# Mutating a minibinder against a DUF7661 protein

The target is a DUF7661 domain-containing protein from Alcaligenaceae.

Target sequence: MKFDVYGRFALEVLHTTRGWEVYRLTDGKHVRADDIIIPADMAVGDIAAYLDDLLHEISRPGDRIVEL

Starting minibinder: GPLRLHRGPLVIRIPKSEITEEELEELLEEIVREYGVKVKEEQRVGNGRLFISDENMLLIVVWDYGDEYRVKVRLYRREASQ

All structures and binding effects here are computed estimates, and none has been tested in the lab.

## L3F

The first candidate enlarges Leu3, a binder loop residue that touches the target's Pro39 and Asp41 and forms backbone hydrogen bonds with Asp41 and Ala43.

Under L3F, predicted affinity hardly moves. Phenylalanine loses Pro39 but keeps the backbone bonds, which may matter more here than the side chain. The starting design remains the baseline.

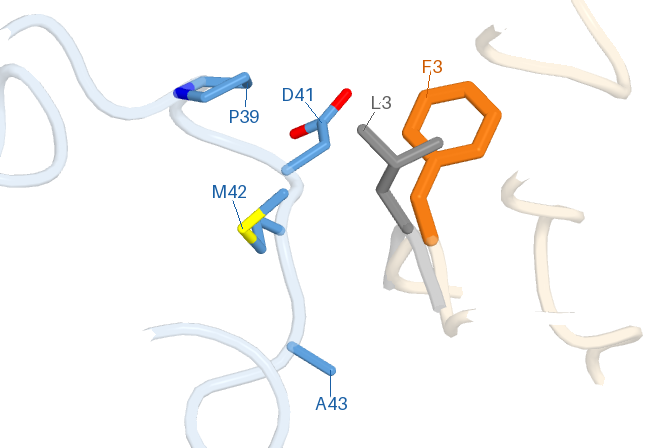
L3F beside Pro39, Asp41, Met42 and Ala43, with the old side chain in gray, the new one in orange and target residues in blue. These views use one predicted model apiece and draw its polar contacts as dashes; the discussion ignores those that don't recur across predictions.

## R4K and Y76D

The binder's Arg4 rests against the target's Ala43, while Tyr76, on strand 5, touches the target's Met42.

The R4K/Y76D variant is predicted to bind far worse and is dropped. It has no reliable modeled placement on the target. Trading an aromatic ring for a negative charge near an acidic surface is a plausible cause, though this pair alone cannot assign blame.

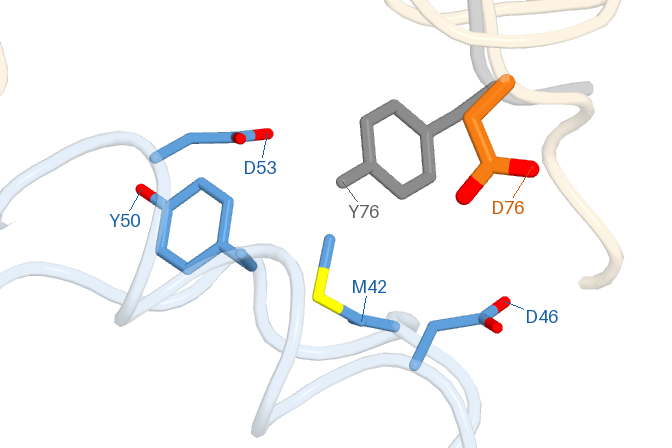
Y76D, laid onto the earlier pose, with target residues Met42, Asp46, Tyr50 and Asp53.

## L50M and L59Q

On binder strand 3, Leu50 only grazes the target's Pro39 and Tyr50. On strand 4, Leu59 lies against the target's Tyr50 and Asp53.

This candidate comes out as likely much looser than the baseline and is discarded. Again, the binding position is too uncertain to read contacts from. A polar glutamine may be costly in a hydrophobic spot, but methionine could also contribute.

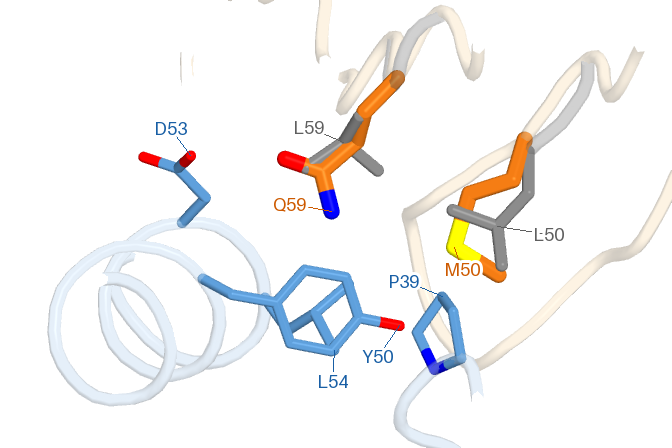
L59Q and L50M, laid onto the earlier pose, with target residues Pro39, Tyr50, Asp53 and Leu54.

## V45S

Val45, on binder strand 2, sits among the target's Ile36, Ile37 and Leu54.

Our model suggests that V45S enhances recognition of the target, so it becomes the baseline. Serine still touches Ile37 and Leu54, and now hydrogen bonds to the target's Ile37 backbone and Tyr50. The binder's Gly46 gains a backbone bond to the target's Asp35, and its Leu50 settles against Tyr50. This greasy-looking site apparently holds polar partners that a small hydroxyl can satisfy.

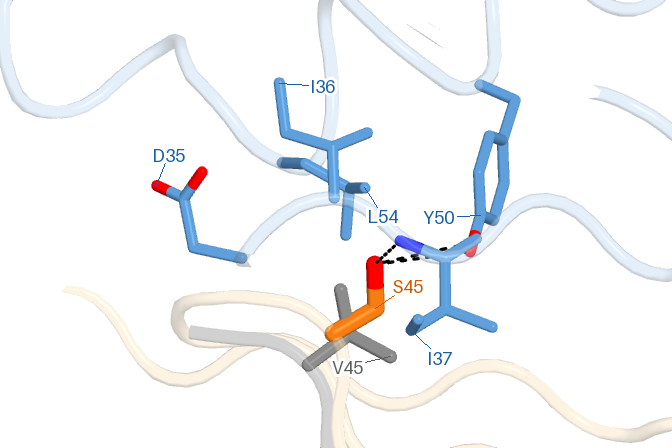
V45S with target residues Asp35, Ile36, Ile37, Tyr50 and Leu54.

## L3Y

The binder's Leu3 now touches the target's Pro39, Asp41 and Met42, with its backbone bonds intact.

With tyrosine here, the binder is expected to hold the target less strongly, so leucine stays. The backbone bonds survive, but the Pro39 and Met42 contacts go. Neither aromatic ring seems to fit as leucine does, although the contacts don't fully explain why phenylalanine was tolerated on the earlier baseline.

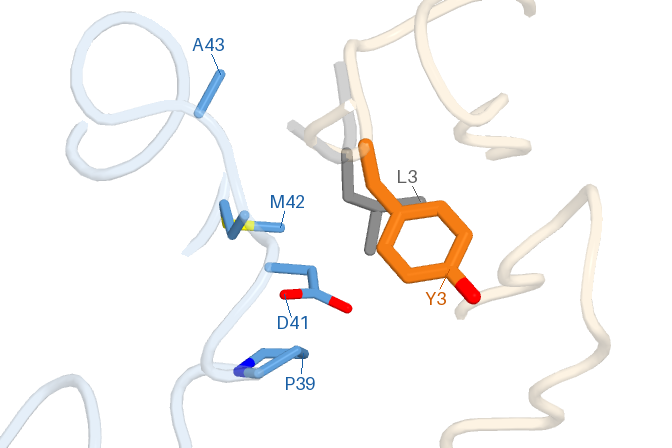
L3Y with target residues Pro39, Asp41, Met42 and Ala43.

## K72R

Lys72, on binder strand 5, forms a salt bridge with Asp53 on a target helix.

Under K72R, predicted affinity rises, and the mutation joins the baseline. Arginine keeps the bridge and also reaches the target's His56, probably thanks to its longer, broader tip. Nearby, the binder's Leu59 picks up the target's Leu54 and Tyr76 picks up Tyr50, while Val61 lets go of Asp53.

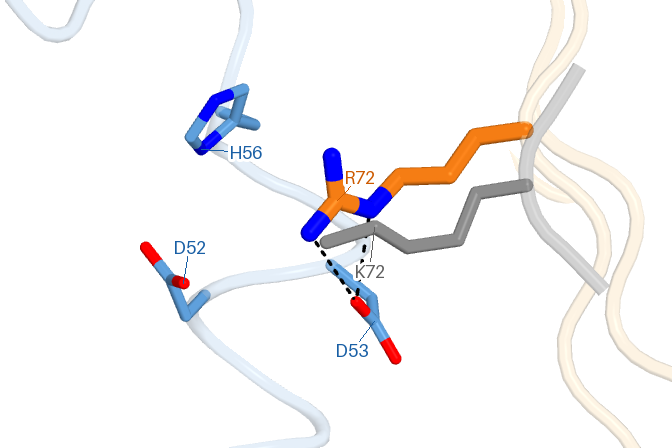
K72R with target residues Asp52, Asp53 and His56.

## G46A

The binder's loop residue Gly46 makes a backbone hydrogen bond with the target's Asp35.

The G46A variant is predicted to bind about as well, and glycine is retained. The bond persists, so the loop seems to have room for a methyl group but little use for it.

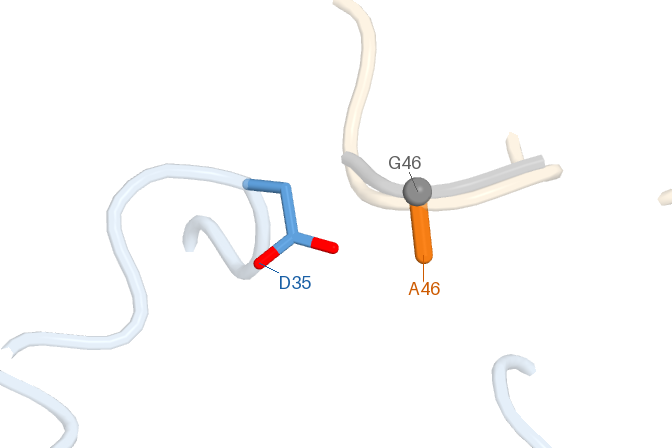
G46A beside the target's Asp35.

## R78H

Arg78, in a binder loop, forms a salt bridge with the target's Asp41.

R78H is likely on par with the baseline, which stays unchanged. Histidine touches Asp41 and hydrogen bonds to it, suggesting that a polar partner can do this job without a full positive charge.

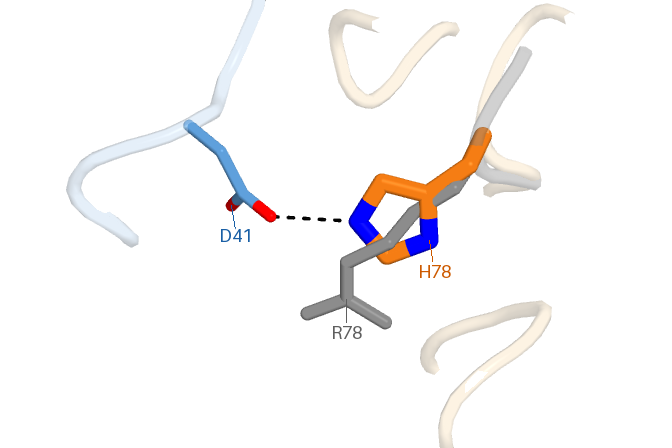
R78H beside the target's Asp41.

## W63R

Trp63, on binder strand 4, lies against the target's His56 and Glu57.

Our model suggests that W63R hinders recognition, and it is not kept. Arginine touches both residues and adds a hydrogen bond to the His56 backbone, yet forms no salt bridge with Glu57. The contacts don't explain the decline, though confining a long, charged side chain without pairing it may carry a cost.

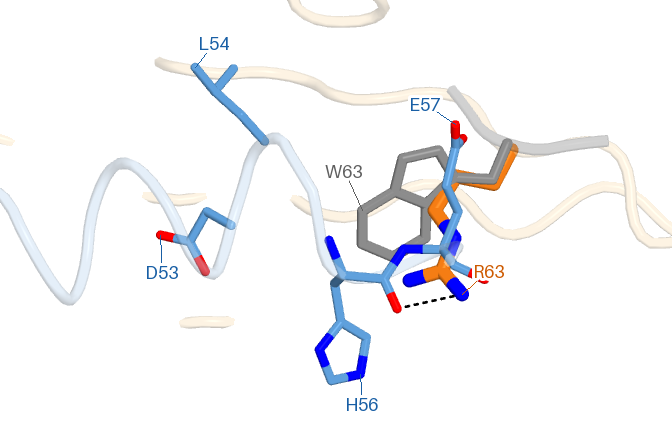
W63R with target residues Asp53, Leu54, His56 and Glu57.

## L59Y

The binder's Leu59 now nestles among the target's Tyr50, Asp53 and Leu54.

The L59Y variant is expected to bind less strongly than the baseline and is set aside. Tyrosine loses the target's Tyr50. The binder's Ser45 and Val61 also lose Leu54, and Arg72 sits less snugly against Asp53. The ring is probably too bulky and disturbs its neighbors' fit.

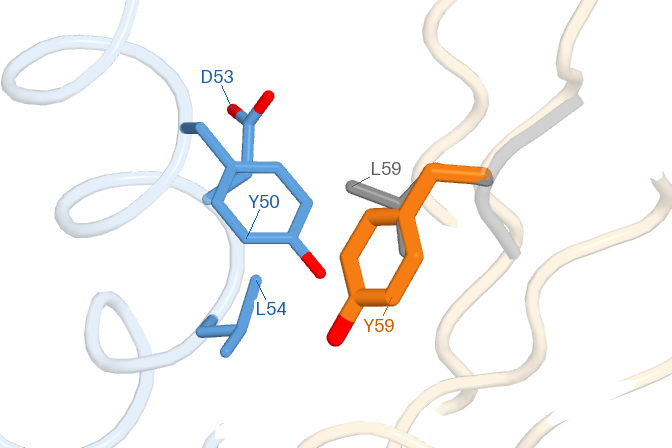
L59Y with target residues Tyr50, Asp53 and Leu54.

## L59I and Y65A

This candidate swaps the same leucine for its isomer and trims Tyr65, a binder loop residue touching the target's Glu57.

Under L59I and Y65A, predicted affinity stays about level, so the baseline holds. Isoleucine keeps the target's Tyr50 and Leu54 but not Asp53, and alanine makes no lasting contact. Position 59 seems to accept a similar aliphatic residue, and the ring at 65 may be dispensable, unless the two effects cancel.

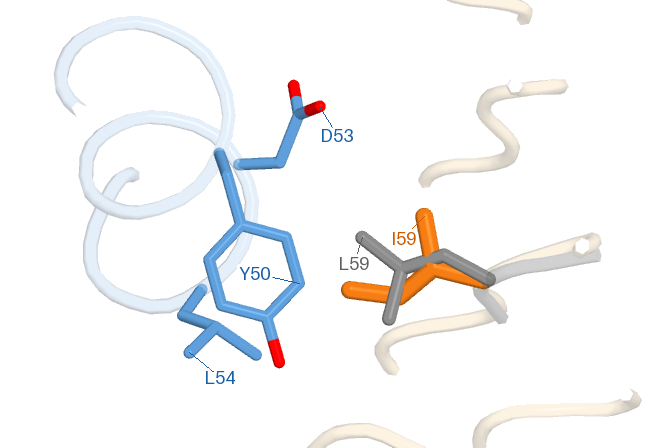
L59I with target residues Tyr50, Asp53 and Leu54.

## V61I and R72M

Val61, on binder strand 4, touches the target's Leu54. The binder's Arg72 bridges to the target's Asp53 and leans on His56.

The V61I/R72M variant is predicted to bind about as well and is not adopted. Methionine touches Asp53 but gives up the salt bridge and His56. Isoleucine adds an Asp53 contact, and new hydrogen bonds link the binder's Trp63 and Asp64 to the target's Asp53 and Glu57, respectively. These gains may offset the lost bridge.

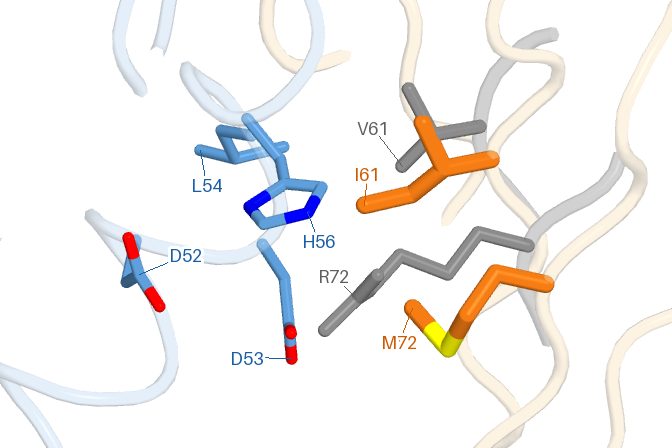
R72M and V61I with target residues Asp52, Asp53, Leu54 and His56.

## S45Y and M57L

The binder's Ser45 hydrogen bonds to the target's Ile37 backbone and Tyr50, while Met57, on strand 4, touches the target's Pro39.

This pair is likely far looser than the baseline and is dropped. Leucine keeps Pro39, but tyrosine retains only a contact with Ile37. Serine's hydrogen bonds vanish, as does the bond from the binder's Gly46 to the target's Asp35. Crowding at position 45 looks the likelier cause, though neither mutation is tested alone.

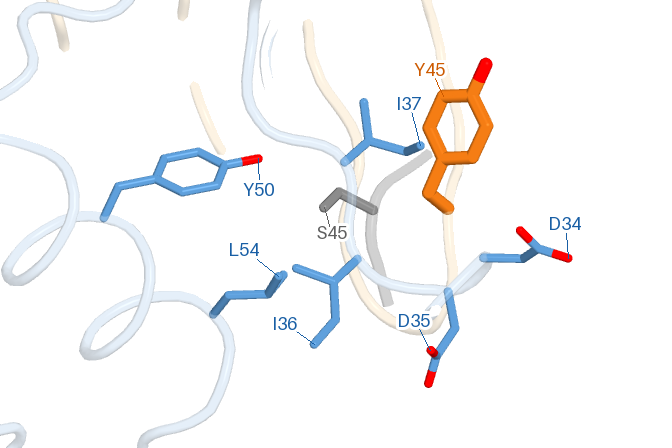
S45Y with target residues Asp34, Asp35, Ile36, Ile37, Tyr50 and Leu54.

## R4K

The binder's Arg4, which touches the target's Ala43, now changes on its own.

Our model suggests that R4K has little effect on recognition, and arginine stays. Lysine keeps both the charge and the contact. Although the baseline has changed, this points toward Y76D as the damaging half of the earlier pair.

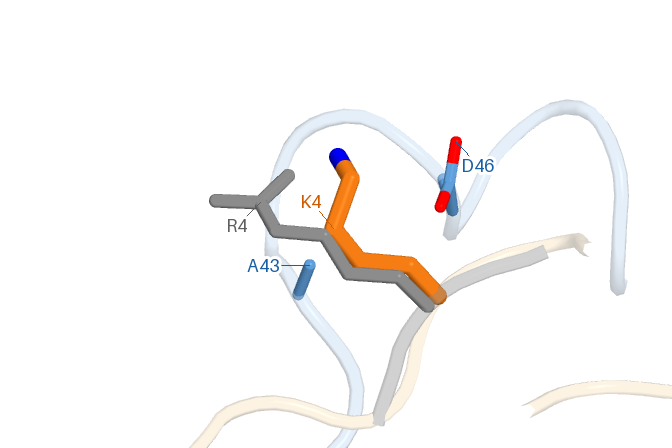
R4K with target residues Ala43 and Asp46.

## P2V and L5R

Near the binder's N-terminus, Pro2 touches the target's Ala43, and the backbone of Leu5 hydrogen bonds to the target's Asp46.

The P2V/L5R variant is expected to bind more strongly, and both mutations enter the baseline. Neither new residue holds a steady contact, and the binder's Leu3 releases the target's Pro39 and Asp41. Meanwhile, the binder's Met57 gains the target's Met42, Tyr76 gains Asp46, and Arg72 adds a salt bridge to Asp52. The benefit seems indirect: as the tail lifts away, the strands may seat better.

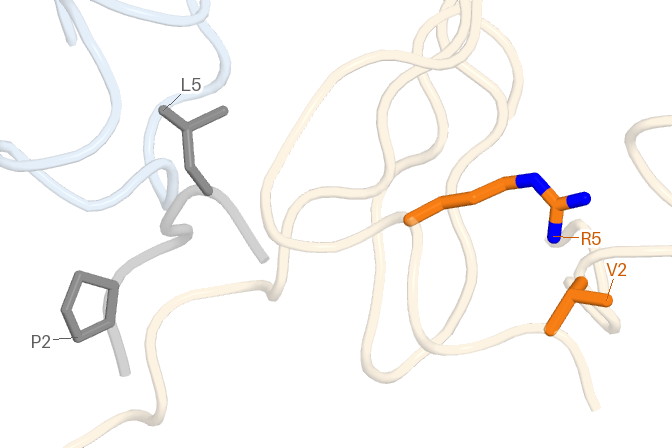
P2V and L5R, with the old binder laid onto the new pose and no target residue close enough to draw.

## V2P and R72K

This candidate reverts two binder positions. Val2 has no lasting contact, whereas Arg72 bridges to the target's Asp52 and Asp53 and hydrogen bonds to His56.

Under V2P and R72K, predicted affinity falls, so neither is kept. Proline regains the target's Ala43, and the binder's Leu3 returns to Pro39 and Asp41. Lysine only brushes the target, and the binder's Met57 and Tyr76 lose contacts. Either reversion could contribute, but reattaching the tail does not rescue the pair.

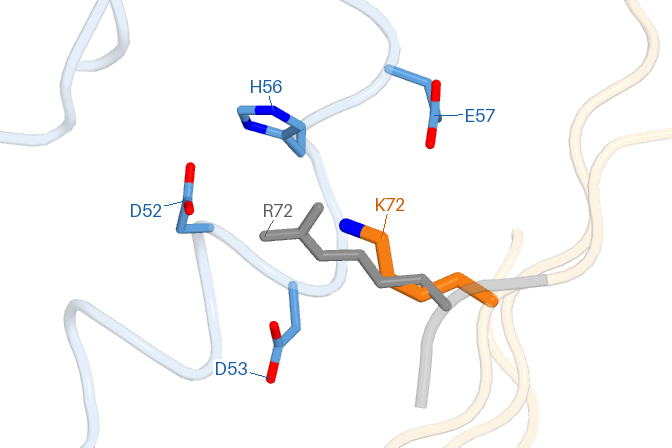
R72K with target residues Asp52, Asp53, His56 and Glu57.

## W63A

In the current baseline, the binder's Trp63 spreads across the target's Leu54, Leu55 and Glu57.

The W63A variant is predicted to bind better and becomes the baseline. Alanine touches only Glu57, so added contacts don't explain the gain. Given the earlier result with arginine, this position may simply prefer a small side chain that leaves room for the target helix.

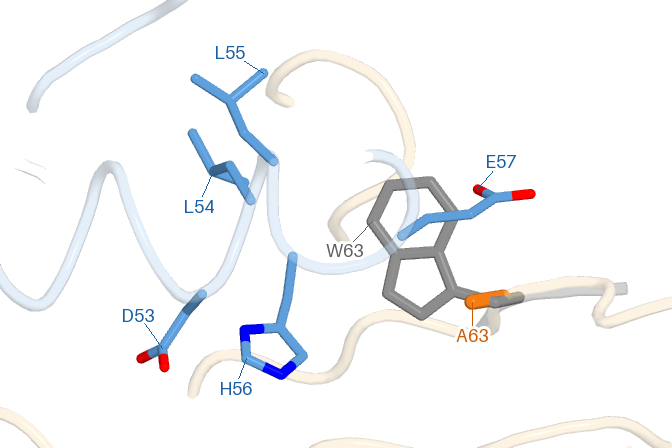
W63A with target residues Asp53, Leu54, Leu55, His56 and Glu57.

## R72K

Here the binder's Arg72, still engaging the target's Asp52, Asp53 and His56, is the only residue changed.

R72K is likely far looser than the baseline, so arginine stays. Lysine keeps the Asp53 bridge but loses Asp52 and His56, and the binder's Tyr76 loses its hydrogen bond to the target's Ala49 backbone. Charge alone seems insufficient: arginine's branched guanidinium group can serve several partners at once.

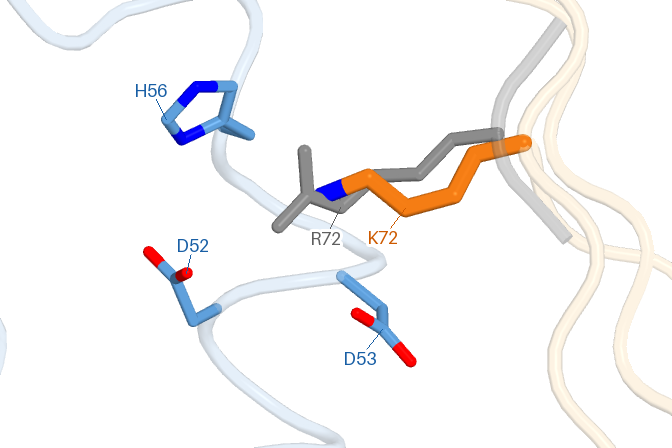
R72K with target residues Asp52, Asp53 and His56.

## What this target wants from a binder

The best design carries P2V, L5R, V45S, W63A and K72R. It is predicted to bind far better than the starting design, with a confidently modeled interface.

Final sequence: GVLRRHRGPLVIRIPKSEITEEELEELLEEIVREYGVKVKEEQRSGNGRLFISDENMLLIVVADYGDEYRVRVRLYRREASQ

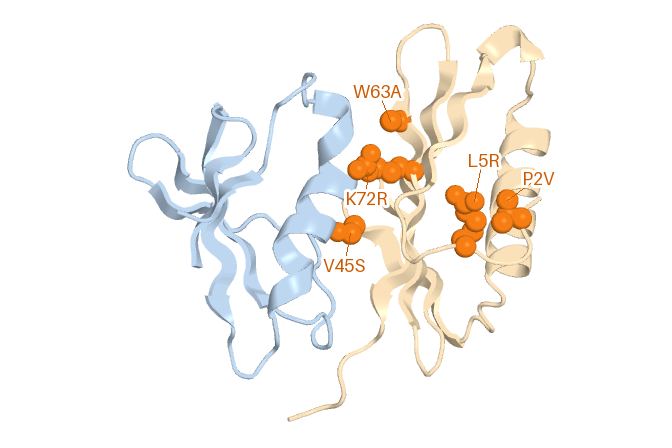
The final complex, with the target in pale blue, the binder in pale orange and the side chains that differ from the start as orange spheres.

The predictions favor a binder that answers the target's acidic helix with arginine. The binder's Arg72 spans Asp52, Asp53 and His56, supported by a bridge from the unmutated Arg74 to Asp53. The binder's Tyr76 lies against the target's Met42, Asp46 and Tyr50 and adds hydrogen bonds along the helix.

Around the target's Pro39, Tyr50 and Leu54, the models favor medium-sized hydrophobic residues at binder positions 50, 57, 59 and 61, and alanine at nearby position 63. Position 45 suits a small hydroxyl that can reach the target's Ile37 backbone and Tyr50, while Gly46 bonds to the Asp35 backbone. At the target's Asp41, binder position 78 accepts arginine or histidine, and Glu79 supplies a backbone bond. The binder's N-terminal tail need not grip the target.

The predictions argue against lysine at binder position 72, arginine at 63 and tyrosine at 59 or 3. With less certainty, since each came paired with another mutation, they also disfavor tyrosine at 45, glutamine at 59 and aspartate at 76.